Designing a minibinder against a bacterial RNA methyltransferase

A phenylalanine on a loop is the landmark of this site on the target, a bacterial RNA methyltransferase. Around it lie methionines, a tryptophan and several arginines. The binder is a helical protein of 80 residues.

Target sequence: MVQRIAALLPDAEQRRMFGGRAFFADGNMLVCVRKDESLMVRVGAADYEAALAEPGVGPCDGTGRPMRGWVVVRPASLEGDALAHWVGRASAFVATLPPK

Starting binder: MEEAKRLLLRLVERHVSPEDAELARRIIDAMQARGADPDLIEYVIGYARKLTERYARGDEKAKSDLRENLSGFAKIYLGE

Predicted starting complex, target first:
Amino acid sequence: MVQRIAALLPDAEQRRMFGGRAFFADGNMLVCVRKDESLMVRVGAADYEAALAEPGVGPCDGTGRPMRGWVVVRPASLEGDALAHWVGRASAFVATLPPK
Amino acid sequence: MEEAKRLLLRLVERHVSPEDAELARRIIDAMQARGADPDLIEYVIGYARKLTERYARGDEKAKSDLRENLSGFAKIYLGE
Repeated sequence: MVQRIAALLPDAEQRRMFGGRAFFADGNMLVCVRKDESLMVRVGAADYEAALAEPGVGPCDGTGRPMRGWVVVRPASLEGDALAHWVGRASAFVATLPPK
Repeated sequence: MEEAKRLLLRLVERHVSPEDAELARRIIDAMQARGADPDLIEYVIGYARKLTERYARGDEKAKSDLRENLSGFAKIYLGE
């Protein structure tokens, strides 16, 4: 999965984080491939409820409190073109943000 | 958030090292100063606190996981 995301995000900076691998654009995290191969995705607050309603999508709440604007997508929901769709949603949102 | 930050830094200093606590403080301060998402900052603090608590209970892998995470964030937010 990491190699497929790297191909979609050739300019992204990658770092080991949260026990997985996170992808950044100008200091903004886009996605993180987690240890279980689920994908943490930054969709933003405006799209959060719509993203949560999709199959195989849940909140990012590993510390006991959900992160609004961040979702976790199950590996089964990332097959085929779905991975590119989720990476694209993160890229589109982060493109609206100032550099960090 | 400020209370969670202070608790984390105290726990890291006590159970891991003063150097790791100072690094964590620099990372969190840099994330705040650069306008990182407050929910992400809270998540970082909580993740690091859970690892520190696991280390304090004898889980040696939790220390290496904490340092790996600190190293990743340091490269992004501190240029280190």

All structures and changes in binding described here are computed, and none has been measured. At the start, binder helices 3 and 4 meet at that phenylalanine, target F18. Each design alters the working design, meaning the best binder so far, and is compared with it.

1. Q: What is the expected effect of L40Q/Y47F on binding? A: It is expected to diminish binding greatly. In binder helix 3, L40 lies against target F18, M67 and W70, while Y47 touches F18 and hydrogen-bonds to the target backbone at G19. The variant cannot be placed reliably, so its contacts are unknown. A polar glutamine among greasy neighbors or the missing hydroxyl could be responsible.

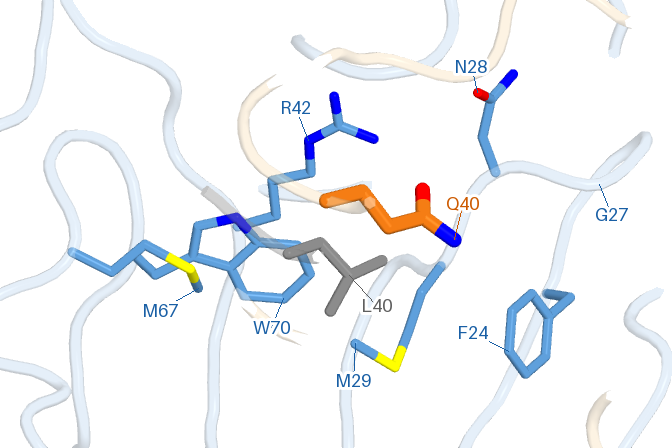
L40Q near target M29, M67 and W70, with the old side chain gray, the new one orange and target residues blue. Here and below, any dashes link polar atoms that lie close in one sampled model; the text follows the consensus of the predictions, so the two can differ.

2. Q: Does D37S/K50A bind at least as well as the working design? A: No, it is predicted to fall short. Binder loop residue D37 forms a salt bridge with target R42 and a hydrogen bond with W70, whereas serine only grazes R42. In helix 3, alanine gives up K50's hydrogen bond to the target backbone at G62. Either loss could matter.

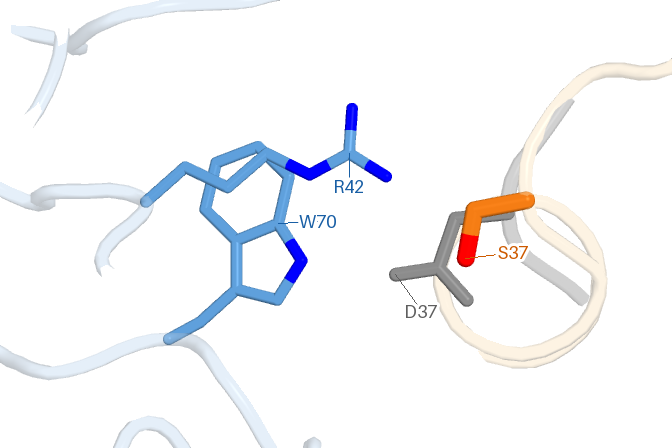
D37S beside target R42 and W70.

3. Q: Is L23R/G72D likely to make the binder stickier? A: Yes, it is predicted to be stickier, and both changes are kept. Position 23 in helix 2 has no lasting target contact before or after. In helix 4, G72 only brushes the target, but aspartate forms a salt bridge with target R16. Binder D39 also gains target R42 and W70, while binder R34 leaves target K100. The new charge pairs are a plausible cause, though neither change is tested alone.

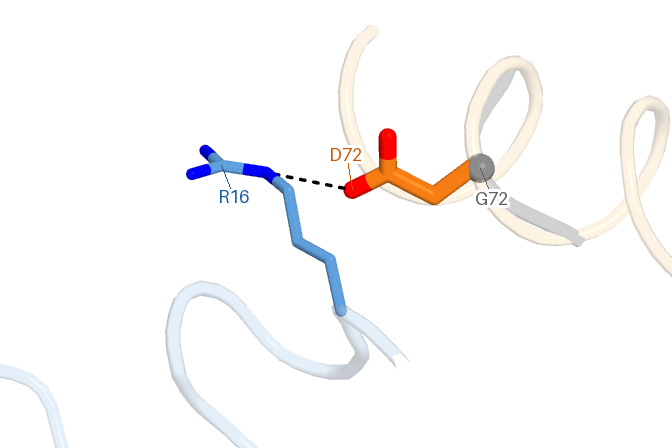
G72D beside target R16, with the old binder laid onto the new pose.

4. Q: Would G46A be preferred over the working design? A: No, the working design is predicted to bind far better. G46 in helix 3 scarcely reaches target T63. Alanine presses against it, and binder D39 loses its hydrogen bond to target W70 and its packing on R42. The methyl group may nudge the helix out of place in this design.

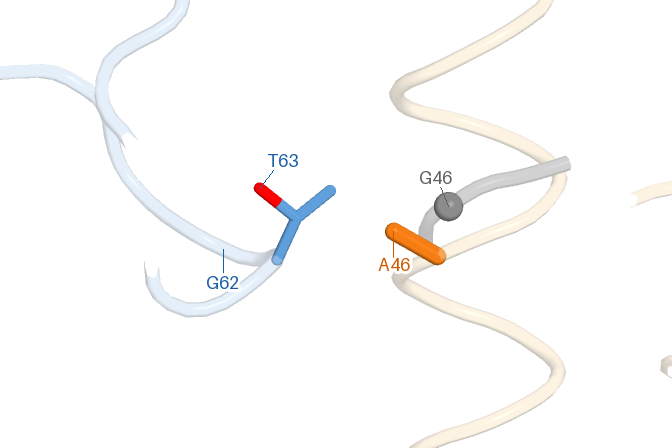
G46A beside target G62 and T63.

5. Q: How is D39E expected to affect binding? A: It is expected to weaken it sharply. In helix 3, D39 forms a salt bridge with target R42, hydrogen-bonds to W70 and touches M67. Glutamate keeps only M67, and binder L40 slips off target M17 and F24. Since the charge is unchanged, the extra length probably disturbs the fit.

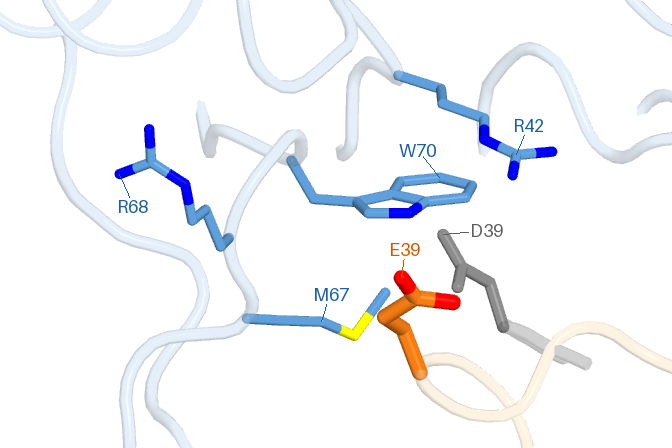
D39E among target R42, M67, R68 and W70.

6. Q: Does L11R at least equal the working design? A: Yes, it is predicted to surpass it, and R11 is carried forward. Neither leucine nor arginine makes steady target contact from this position in helix 1. Binder D37 gains a hydrogen bond to the target backbone at M29, but the contacts do not explain how a distant change helps.

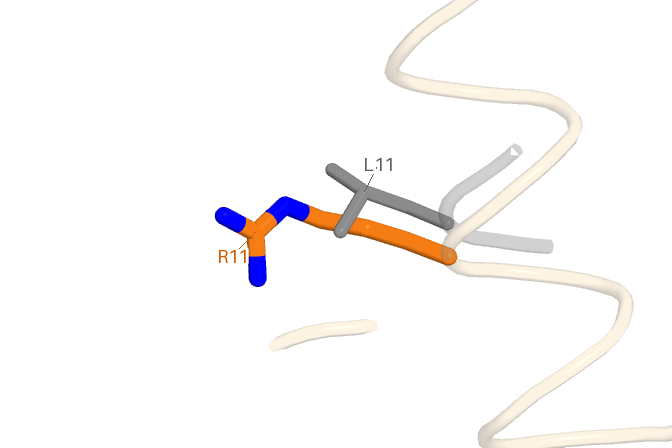
L11R, with no target residue close enough to be drawn.

7. Q: Is V44F likely to give a stickier binder? A: Yes, the prediction is for tighter binding, and F44 joins the working design. Both valine and phenylalanine at this helix 3 position rest on target F18, and the larger ring probably covers it more fully. Binder D37 also gains contact with target N28, while binder K50 loses a hydrogen bond to the target backbone at D61.

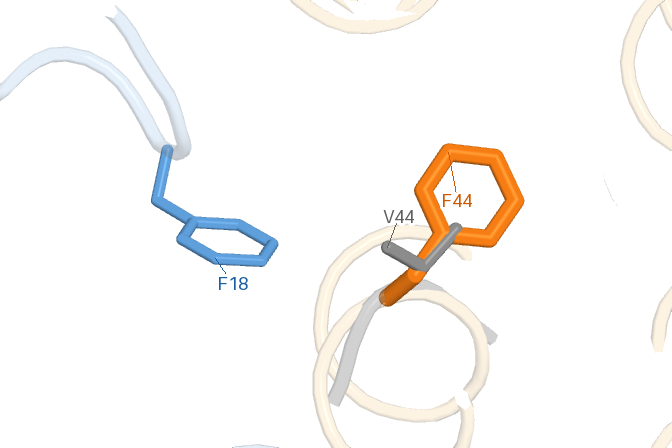
V44F beside target F18.

8. Q: Would G46S be preferred for engaging the target? A: No, neither is predicted to bind better, so glycine stays. Serine, like glycine, only skims target G62 and T63. Binder R49 gains target T63 as binder Y43 loses target G62. Size alone therefore cannot explain the alanine result; serine's polarity or the changes kept since may account for the difference.

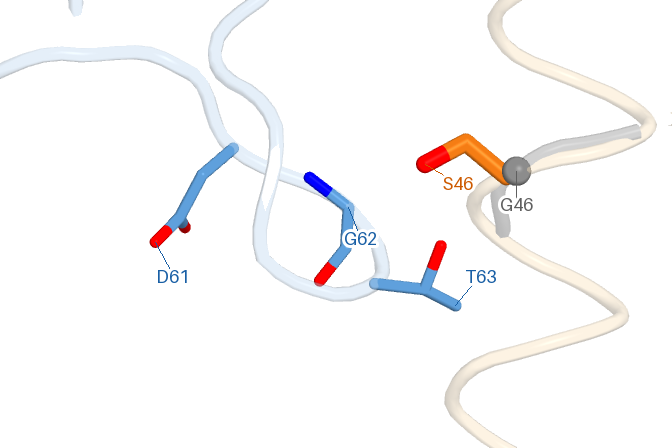
G46S near target D61, G62 and T63.

9. Q: What should E68D do to binding? A: It is expected to have about no effect and is not kept. E68 in helix 4 forms a salt bridge with target R16, which the shorter aspartate fails to reach. Binder D72 pairs with the same arginine and may make this bridge dispensable.

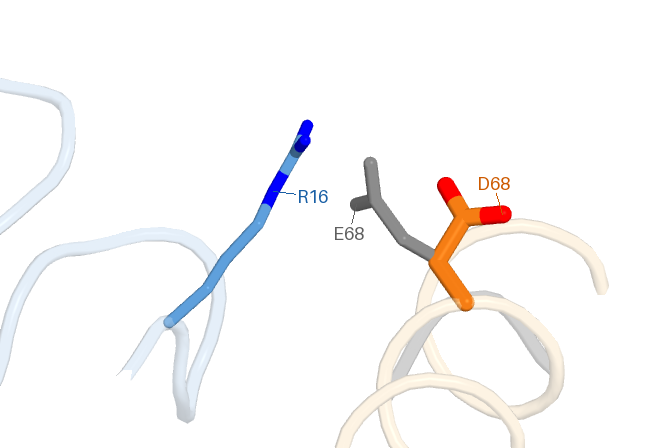
E68D near target R16.

10. Q: Does D37N/Y47F clear the bar set by the working design? A: No, it is predicted to fall far short. Neutral asparagine loses D37's salt bridge with target R42 and its hold on N28 and the M29 backbone. F47 still touches target F18 but lacks Y47's hydrogen bonds to the target backbone at F18 and G62. Binder D39 also lets go of target R42. The polar network seems to unravel, though neither change can be singled out.

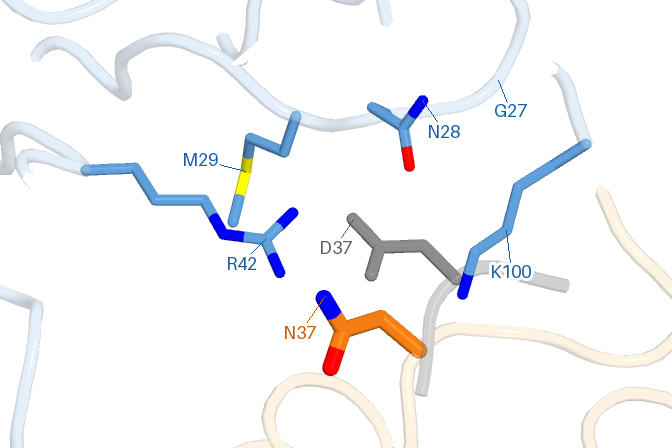
D37N among target N28, M29, R42 and K100.

11. Q: Is L40Y likely to make the binder grip more tightly? A: No, its predicted grip is much weaker. Tyrosine meets the same target residues as leucine: M17, F18, F24 and M29. However, binder D37 loses target N28 and M29, and binder D39 no longer leans on target R42. The bulky ring probably props this end of helix 3 away from the target.

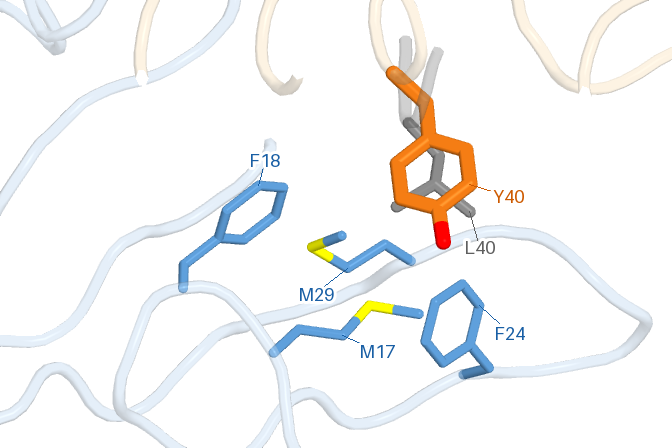
L40Y among target M17, F18, F24 and M29.

12. Q: With R11 and F44 now present, would D39E be preferred? A: No, the working design is predicted to bind far better. This time glutamate retains the salt bridge with target R42 and the hydrogen bond to W70, but not aspartate's close packing there or on M67. Binder D37 and L40 both lose target M29. Again, the longer side chain appears to displace its neighbors.

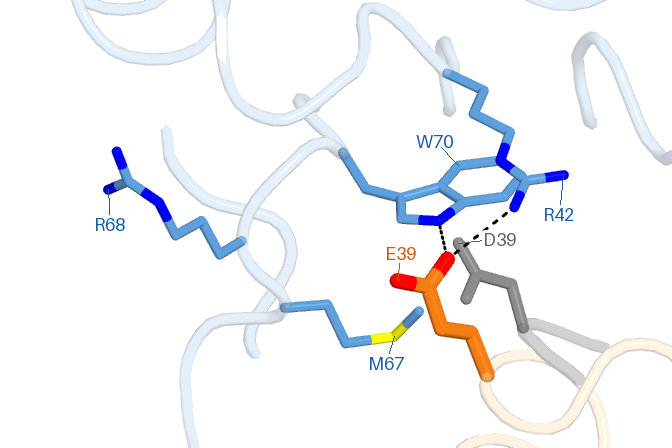
D39E beside target R42, M67, R68 and W70.

13. Q: What effect is F73L expected to have? A: It is expected to diminish binding. F73 in helix 4 spans target M17 and F18, while leucine reaches only M17. Being hydrophobic is apparently not enough without the reach of the ring.

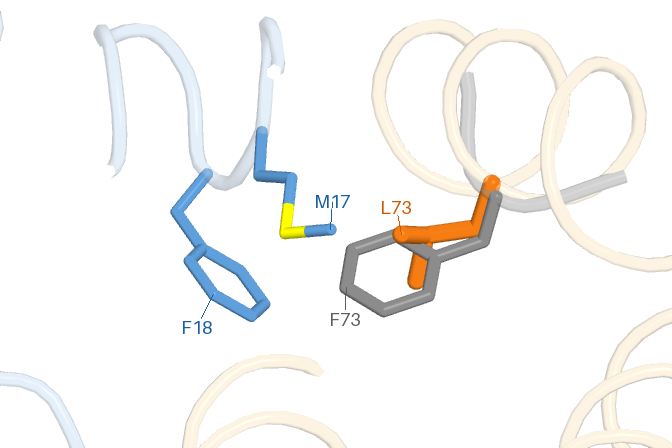
F73L beside target M17 and F18.

14. Q: Is D39L/Y43T at least as good as the working design? A: No, it is predicted to be much worse. Leucine still touches target R42 and W70 but cannot form aspartate's salt bridge or hydrogen bond. Y43 in helix 3 stretches across target F18, M40, C60, G62 and M67, of which threonine retains only F18 and M67. Lost charge and lost coverage may both contribute.

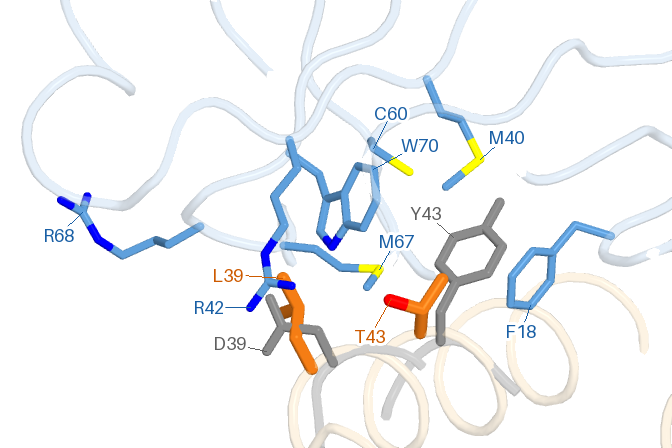
D39L/Y43T among target F18, M40, R42, C60, M67 and W70.

15. Q: Is K50L likely to add stickiness? A: No, predicted binding is about unchanged, and lysine stays. K50 now makes only glancing contact with target D61 and G62, whereas leucine settles against T63 and G64. Contact with this stretch of target loop seems to add little from position 50.

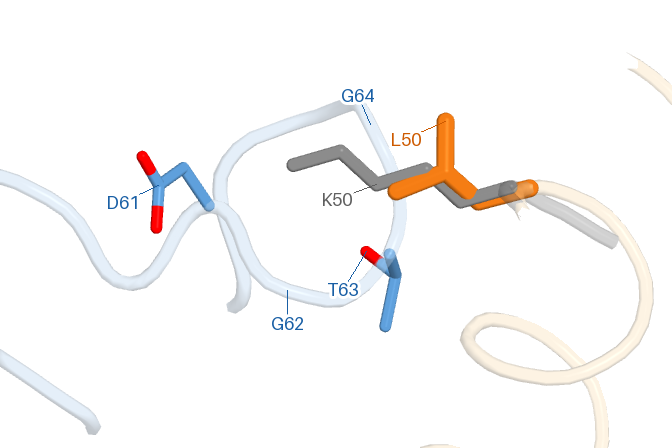
K50L near target D61, G62, T63 and G64.

16. Q: Would F44H/F73Q be favored over the working design? A: No, the working design is predicted to bind much better. Histidine stays on target F18 as F44 does, but glutamine hardly reaches M17 and F18, which F73 covers. A new salt bridge between binder D65 and target K35 does not compensate. Both changes bring polar groups to a hydrophobic patch, so either may be costly.

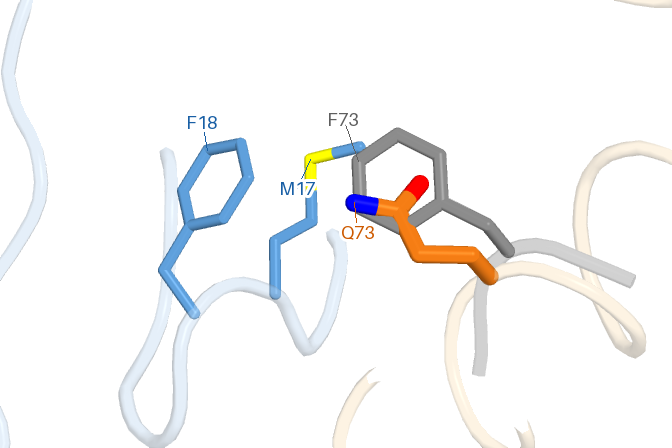
F73Q near target M17 and F18.

17. Q: What is P38K expected to do to binding? A: It is expected to make little or no difference, and proline is retained. Early in helix 3, P38 touches target K100, while lysine finds no steady partner. Binder K50 gains a hydrogen bond to the target D61 backbone, and binder D65 pairs with target K35. The proline contact is either minor or offset by these gains.

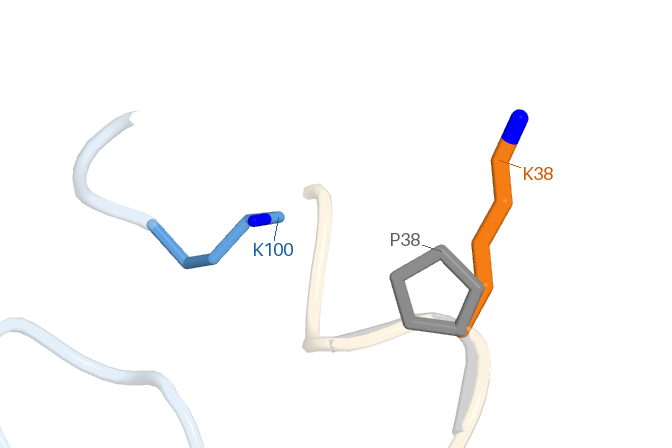
P38K near target K100.

18. Q: Does F73V measure up to the working design? A: No, it is predicted to fall short. Valine loses F73's contact with target F18 and only brushes M17. Binder K50 picks up a hydrogen bond to the target D61 backbone, but as with leucine, the smaller side chain probably leaves the patch underfilled.

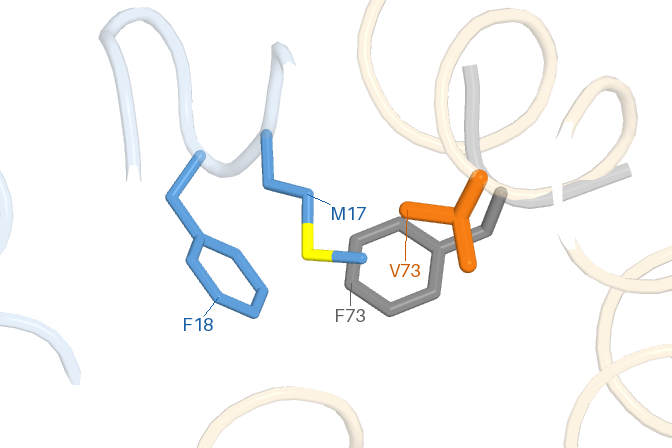
F73V beside target M17 and F18.

The best design overall is design 7, which carries L11R/L23R/V44F/G72D. It is predicted to bind far better than the starting binder, and its interface is modelled with confidence.

Final binder: MEEAKRLLLRRVERHVSPEDAERARRIIDAMQARGADPDLIEYFIGYARKLTERYARGDEKAKSDLRENLSDFAKIYLGE

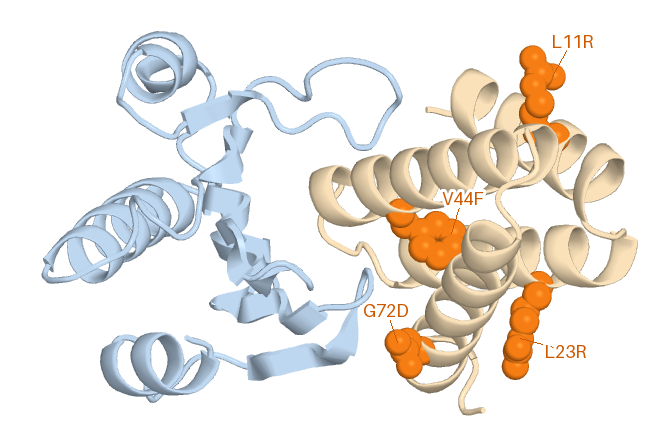
The final complex, with the target pale blue, the binder pale orange and side chains that differ from the start as orange spheres.

What does this target want from a binder? The predictions favor close hydrophobic cover of target F18 and M17, with phenylalanine at binder positions 44 and 73 and leucine at 40. Tyrosines 43 and 47 complete that cover, though they are only ever replaced alongside other changes.

Beside this patch, the predictions favor acids facing target arginines. Binder 39 needs the short reach of aspartate at target R42 and W70. D37 supports it and D72 pairs with target R16, although neither is tested alone. The final design also has arginines at binder 11 and 23, away from the target; only R11 has a predicted benefit of its own, and it is unexplained.

Binder positions 38, 50 and 68 tolerate the changes tried, and 46 accepts glycine or serine. The predictions argue against glutamate at 39, tyrosine at 40, alanine at 46 and smaller side chains at 73.